# Substitutions in a minibinder against a PfkB domain

A tyrosine stood out on one strand of the target site, offering both an aromatic face and a hydrogen-bonding hydroxyl. The target was a carbohydrate kinase PfkB domain-containing protein from Phytophthora, and the binder was a 64-residue minibinder.

Target sequence: MTQTRRHILVVGSVGAYIVVEVDRMPARGETLSASKSDTGNVYPGGKGDNQAATIAKLIGADHPTLTTKMACQFGNDNHGNMIKETLQSVGVDTSLSSQAKCSSGLAVVFVYPDGDNSIVIVSGANSA

Starting binder sequence: GLSPRERKIQEKIDAAAIEYLKIAEEAELPVTLDEIKEVLAEQIKSGLINWPELGPEGVKVGPD

That tyrosine, target Tyr17, met a binder loop containing Asn50 and Glu53, while the binder's helices lay against target residues including Ile8, Thr54 and Leu58. All structures, and all judgments of whether binding rose, fell or held, were computed rather than measured. Each variant was built on and compared with the working design, the best one so far.

## P52Q

Variant P52Q behaved as an improved binder in the prediction. Binder Pro52, in a loop, had only grazed target Val109 and Asn117, whereas Gln52 rested against Val109 and Ile119. Its longer side chain probably reached this hydrophobic patch better, although removing proline may also have relaxed the loop. Nearby, binder Asn50 moved a hydrogen bond from the backbone of target Pro44 to that of Gly46 and gained one to target Asn50. P52Q entered the working design.

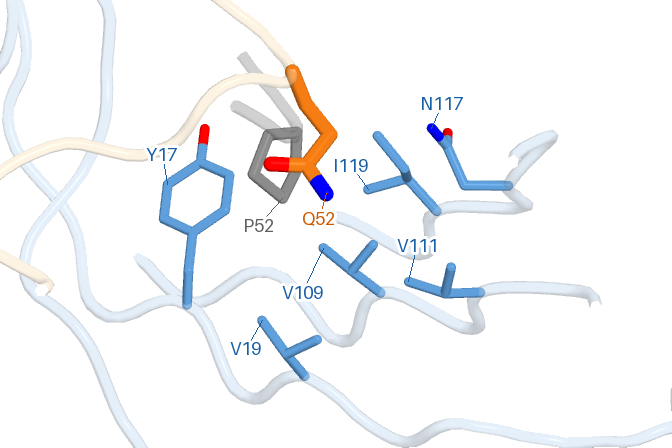
P52Q near target Val109, Asn117 and Ile119, with the old side chain gray, the new one orange and target residues blue. Here and below, any dashes link polar atoms that lie close in one sampled model; a bond that most other predictions lack is treated as absent in the text.

## V39D and N50S

For the V39D/N50S variant, the computed result was a large loss in binding. On the binder's second helix, Val39 had touched target Lys57 and Leu58; Asp39 reached only Leu58, setting a charge against a hydrocarbon side chain. In the loop, Ser50 kept a backbone hydrogen bond to target Asn50 but lost the asparagine's contacts with Tyr17 and Gly45 and its side-chain hydrogen bonds. Either substitution could have been responsible, and neither was kept.

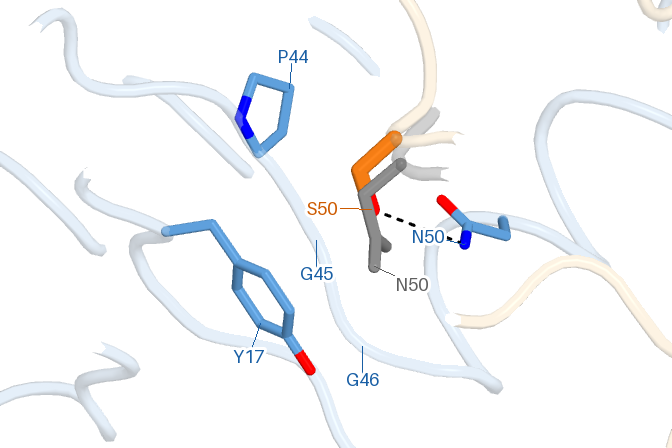
N50S with target Tyr17, Gly45, Gly46 and Asn50.

## K8L

With K8L in the binder, affinity was predicted to hold steady. Lys8, on the first helix, had touched target Gly115 and formed a salt bridge with Asp116. Leu8 retained only the Gly115 contact. The bridge apparently contributed little, as is common when water competes for the charges. Lys8 stayed.

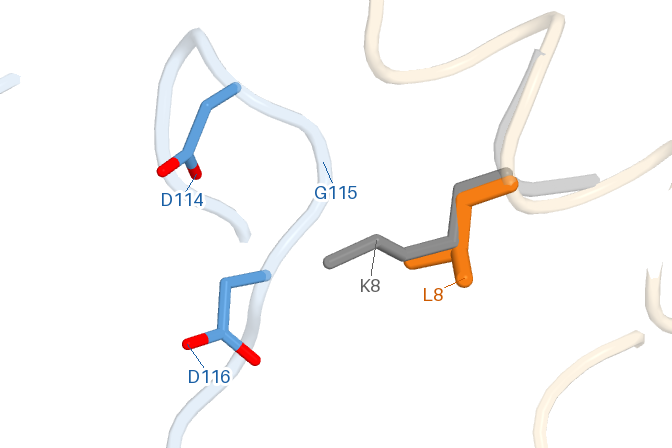
K8L beside target Asp114, Gly115 and Asp116.

## D64S

D64S was expected to leave binding about as it was. The binder's terminal Asp64 had formed a salt bridge with target Lys69 and a hydrogen bond to His7. Ser64 gave up both, but preserved the backbone pairing with target Arg5 and contact with Arg5 and Arg6, and added a hydrogen bond to the Arg6 backbone. A small polar residue seemed an adequate replacement, but Asp64 was retained.

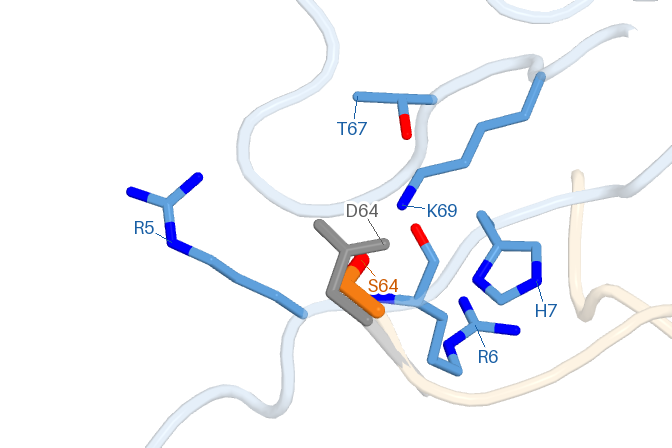
D64S with target Arg5, Arg6, His7 and Lys69.

## L40Y

In variant L40Y, modelled affinity decreased sharply. Both leucine and tyrosine at this second-helix position touched target Thr54, so the direct contact did not explain the result. Elsewhere, new hydrogen bonds reached target Gln51 and Ala53, while binder Asn50 lost its bond to target Gly46 and binder Pro56 left Gln51. The bulky ring may have displaced its neighbours. It was discarded.

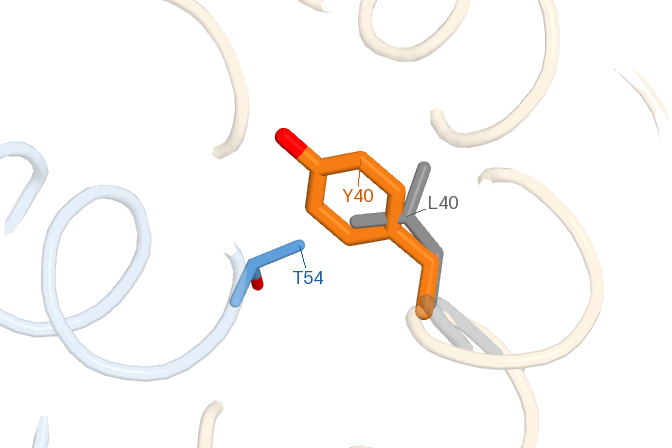
L40Y next to target Thr54.

## R5V and L40M

Versus the working design, the R5V/L40M variant was probably the stronger binder. On the first helix, Arg5 had rested against target Gly115, and Val5 merely brushed Val111, Tyr112, Pro113 and Gly115. Met40 touched target Thr54 more lightly than leucine had. These lighter contacts offered no obvious explanation, but binder Gln43 gained hydrogen bonds to the backbone of target Ala53 and Thr54, perhaps through a reseating of the second helix. Both substitutions were carried forward, with the credit unresolved.

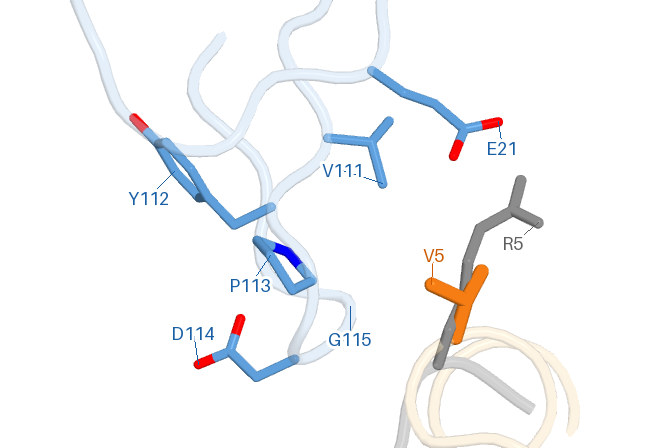
R5V near target Val111, Tyr112, Pro113 and Gly115.

## G62V

Variant G62V behaved computationally as a binder equivalent to the working design. Gly62, in the binder's strand, had paired through its backbone with target His7. Valine, which suits strands, preserved that bond and added contact with His7. Losses elsewhere, including binder Ile23 against target Ile8 and binder Leu29 against target Leu58, may have offset the addition. Gly62 remained.

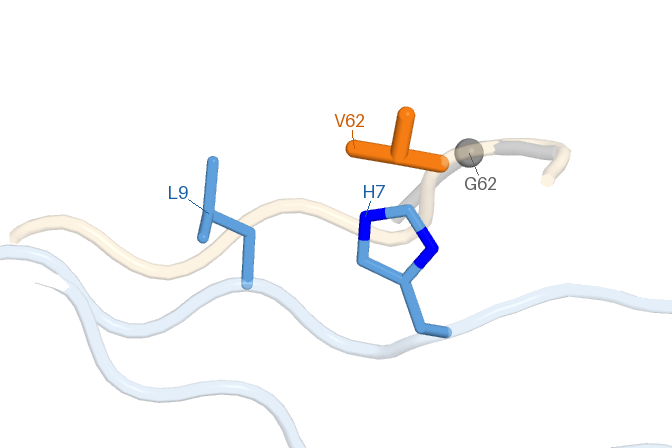
G62V alongside target His7 and Leu9.

## A27D

When the A27D variant was examined, the result was a large predicted loss in binding. Like Ala27 on the first helix, Asp27 made a backbone hydrogen bond to target Arg6 and touched Ile8, while binder Ile23 lost its contact with that isoleucine. A carboxylate is costly to strip of water, and no salt bridge to Arg6 appeared in compensation. This spot probably favored a small nonpolar side chain, and alanine was kept.

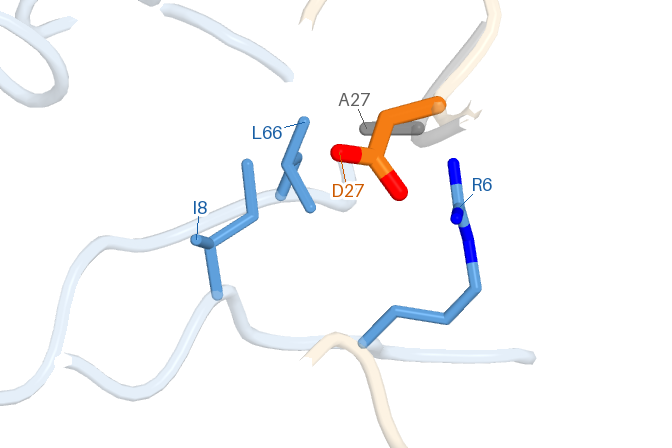
A27D with target Arg6, Ile8 and Leu66.

## E35A and D64G

With E35A and D64G in the binder, affinity was predicted to fall steeply. Position 35, on the second helix, only skimmed target Leu58 with either side chain. Gly64 kept the backbone bond to target Arg5 but lost all of the aspartate's other interactions with Arg5, Arg6, His7 and Lys69. Serine had been tolerated there, so loss of charge alone seemed an unlikely cause. Glycine may have left the terminus too loose, though E35A could also have contributed. Neither was adopted.

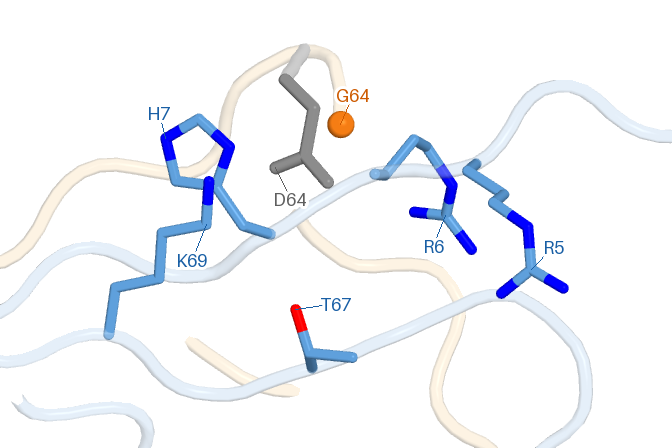
D64G with target Arg5, Arg6, His7 and Lys69.

## E57V

E57V was expected to leave binding essentially unchanged. Binder Glu57, in the loop before the strand, had touched target Lys47 without forming a salt bridge and had bonded through its backbone to Gln51. Val57 preserved both interactions and added contact with Gly48 and Gln51. The charge appeared dispensable and the extra contact of little value, so Glu57 stayed.

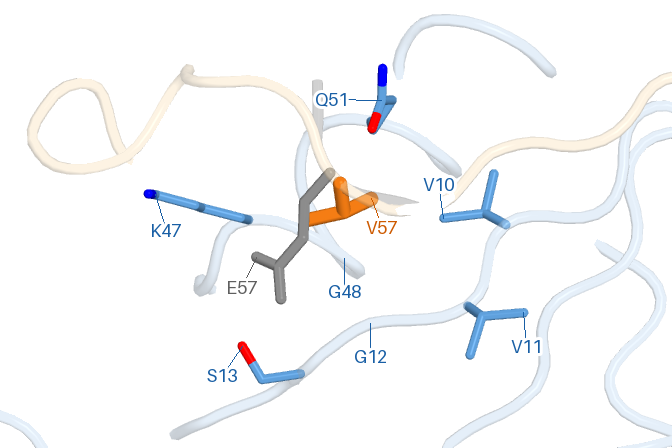
E57V near target Lys47, Gly48 and Gln51.

## A27W and V59L

In variant A27W/V59L, computed affinity decreased greatly. Trp27 still touched target Ile8 but lost the backbone hydrogen bond to Arg6. In the binder's strand, Leu59 pressed against target Val10, Gln51 and Ile55, where valine had made only glancing contacts. Meanwhile binder Tyr20 left target Gln51, and binder Ile23 left target Ile8. Either larger side chain might have crowded the first helix away, and both were dropped.

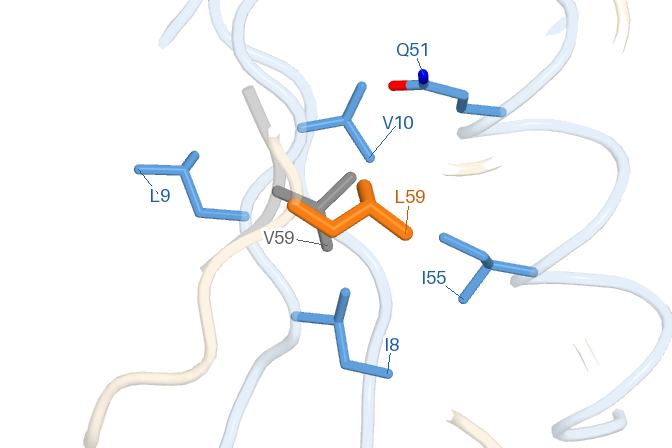
V59L among target Ile8, Val10, Gln51 and Ile55.

## L48F

Versus the working design, the L48F variant was probably the weaker binder. Leu48, in the loop after the second helix, had lightly touched several target residues, including Thr86 and Val90. Phe48 sat more firmly against those two, but binder Gln43 lost its hydrogen bonds to target Thr54. The ring seemed to gain contact at the expense of a more useful polar interaction. Leucine was retained.

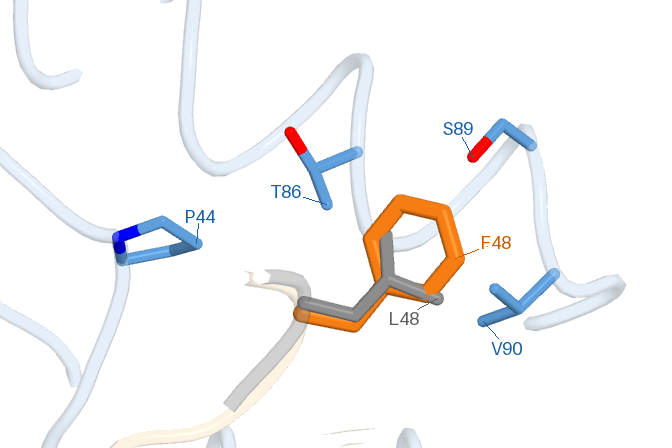
L48F near target Pro44, Thr86 and Val90.

## L29F and E53M

Variant L29F/E53M behaved as a compromised binder in the model. In the loop between the binder's helices, Phe29 kept leucine's contacts with target Leu58, Ile59 and Leu66 and added His63. Met53 stayed against target Tyr17 and reached Gly46 and Lys47, but lost the glutamate's hydrogen bond to the tyrosine. That loss was a plausible cause, although the phenylalanine's effect could not be separated. Neither substitution was kept.

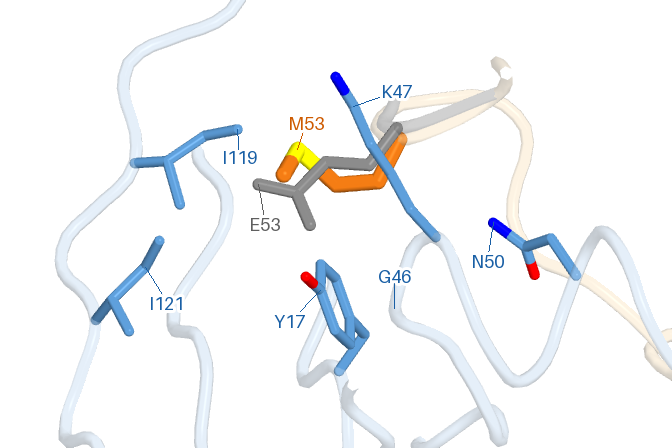
E53M with target Tyr17, Gly46 and Lys47.

## E53L and P56Q

For the E53L/P56Q variant, the predicted result was a loss in binding. Leu53 preserved contact with target Tyr17 and the backbone bond to target Asn50, but could not hydrogen-bond to the tyrosine. In the same loop, Gln56 met target Gln51 more fully than proline had. Both nonpolar replacements of Glu53 had now accompanied weaker predicted binding, suggesting that its hydrogen bond mattered, though neither was tested alone. The pair was set aside.

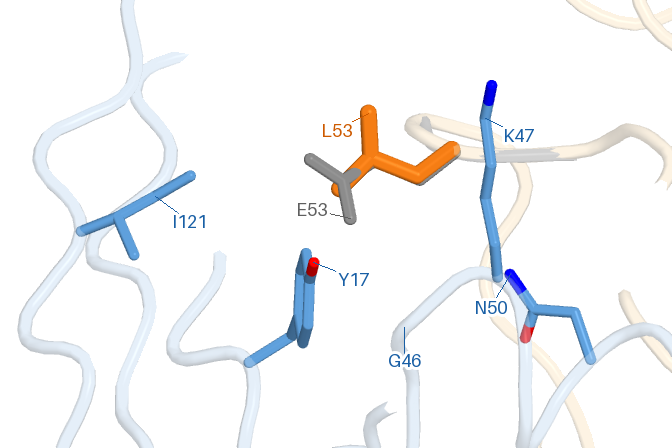
E53L with target Tyr17 and Asn50.

## E35N and V39F

With E35N and V39F in the binder, affinity was predicted to fall drastically. Binder Glu35 had only skimmed target Leu58, whereas Val39 had nestled against Thr54, Lys57 and Leu58. The variant could not be placed reliably on the target, so its contacts were unknown. Phenylalanine may have been too large for that space, but E35N could not be excluded as a cause. Both were rejected.

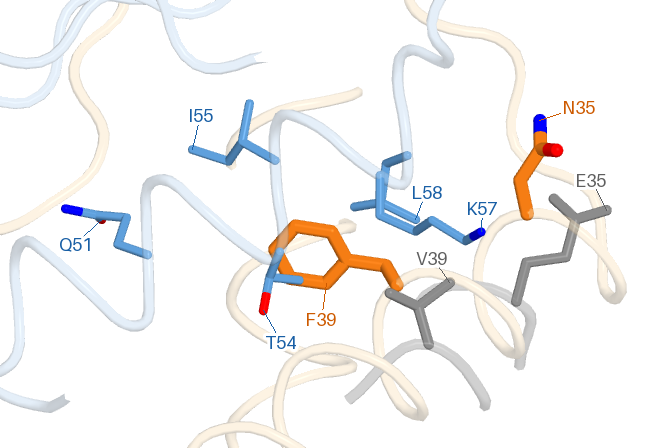
V39F and E35N, laid onto the earlier design's pose, near target Thr54, Lys57 and Leu58.

## I23V and D64S

I23V with D64S was expected to leave binding about as it was. On the first helix, the slightly smaller Val23 maintained contact with target Ile8. Ser64 again exchanged the aspartate's salt bridges and His7 hydrogen bond for a bond to the target Arg6 backbone. Both positions apparently tolerated modest trimming, but the working design was not changed.

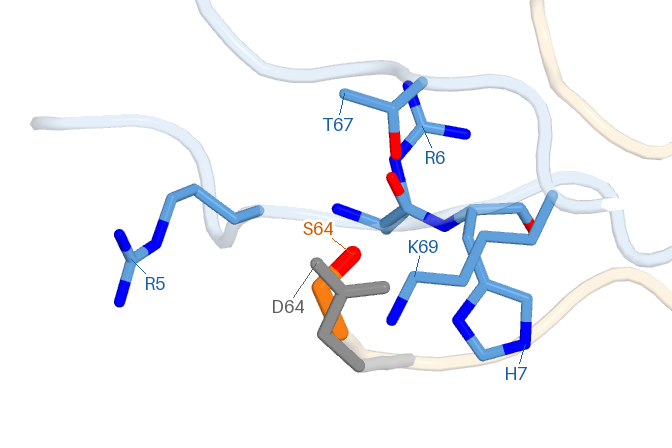
D64S with target Arg5, Arg6, His7 and Lys69.

## V5T and I23Y

In variant V5T/I23Y, modelled affinity decreased sharply. Binder Thr5, like valine, only brushed the target loop around Pro113 and Gly115. Binder Tyr23, however, made no persistent target contact, forfeiting the one with Ile8. A large ring fitting poorly where isoleucine and valine had both served was the likelier explanation, though it was not isolated. Neither substitution was carried forward.

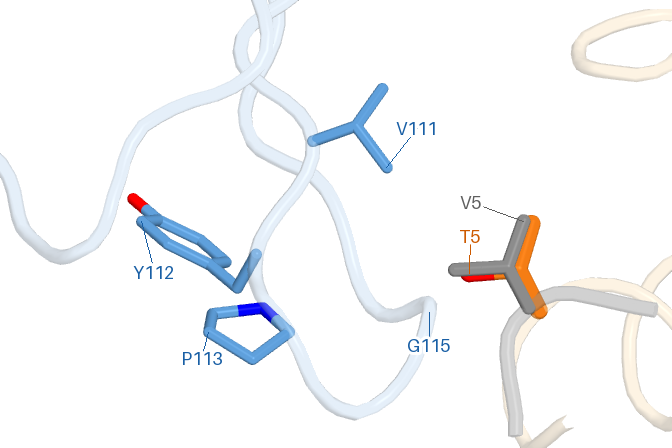
V5T near target Tyr112, Pro113 and Gly115.

## K60E

Versus the working design, the K60E variant was probably the stronger binder. Lysine and glutamate at this strand position made the same backbone pairing with target Leu9. Elsewhere, binder Val31 gained contact with target Leu58, and binder Asp64 lost contact with target Arg6. These shifts did not clearly explain the gain. The charge reversal may have suited the basic residues on this side of the target, such as Arg5 and Lys69, but Glu60 formed no salt bridge. K60E was kept.

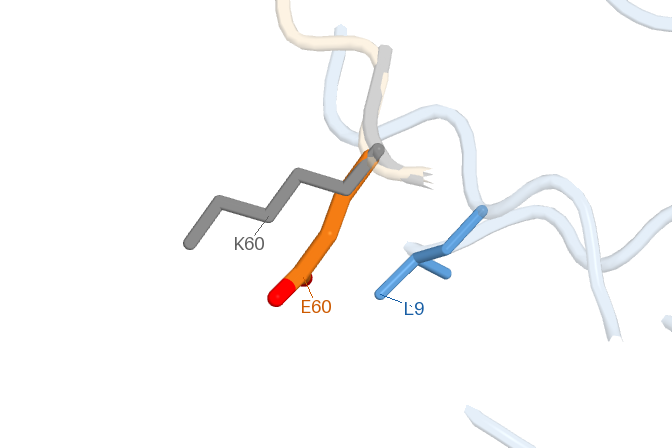
K60E beside target Leu9.

## What the target wanted from a binder

The best design combined R5V, L40M, P52Q and K60E. It was predicted to bind far better than the starting design, with a confidently modelled interface.

Final binder sequence: GLSPVERKIQEKIDAAAIEYLKIAEEAELPVTLDEIKEVMAEQIKSGLINWQELGPEGVEVGPD

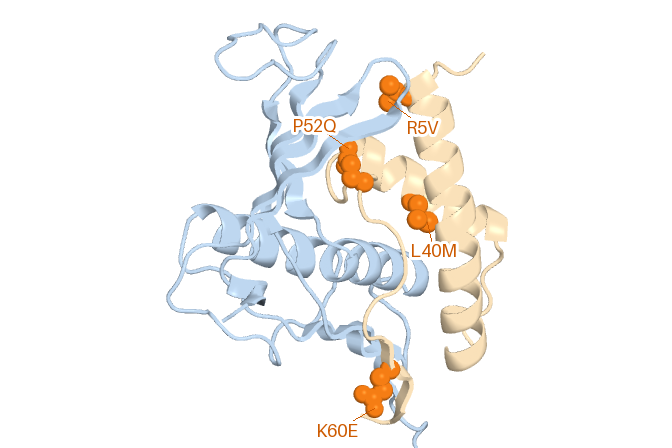
The final complex, with the target pale blue, the binder pale orange and side chains that differ from the start as orange spheres.

The predictions favored compact nonpolar side chains where the binder's helices met the target: alanine at 27 and isoleucine or valine at 23 against target Ile8, and valine at 39 against target Thr54, Lys57 and Leu58. Methionine at binder position 40 was favored together with valine at 5, while Gln43 hydrogen-bonded to target Ala53 and Thr54.

In the binder's long loop, the predictions favored glutamine at 52 against target Val109 and, less certainly, the polar Asn50 and Glu53 around target Tyr17 and Asn50. The binder's last residues paired through their backbone with target Val11, Leu9, His7 and Arg5, with glutamate preferred to lysine at 60. Charges at binder positions 8, 57 and 64 appeared optional.

The clearest things to avoid were aspartate at binder position 27, tyrosine at 40 and, to a lesser degree, phenylalanine at 48. Aromatic rings at 23, 27, 29 and 39, aspartate at 39 and glycine at 64 were also suspect, though each was tested only in a pair. Overall, the predictions favored a close fit with preserved hydrogen bonds over added bulk.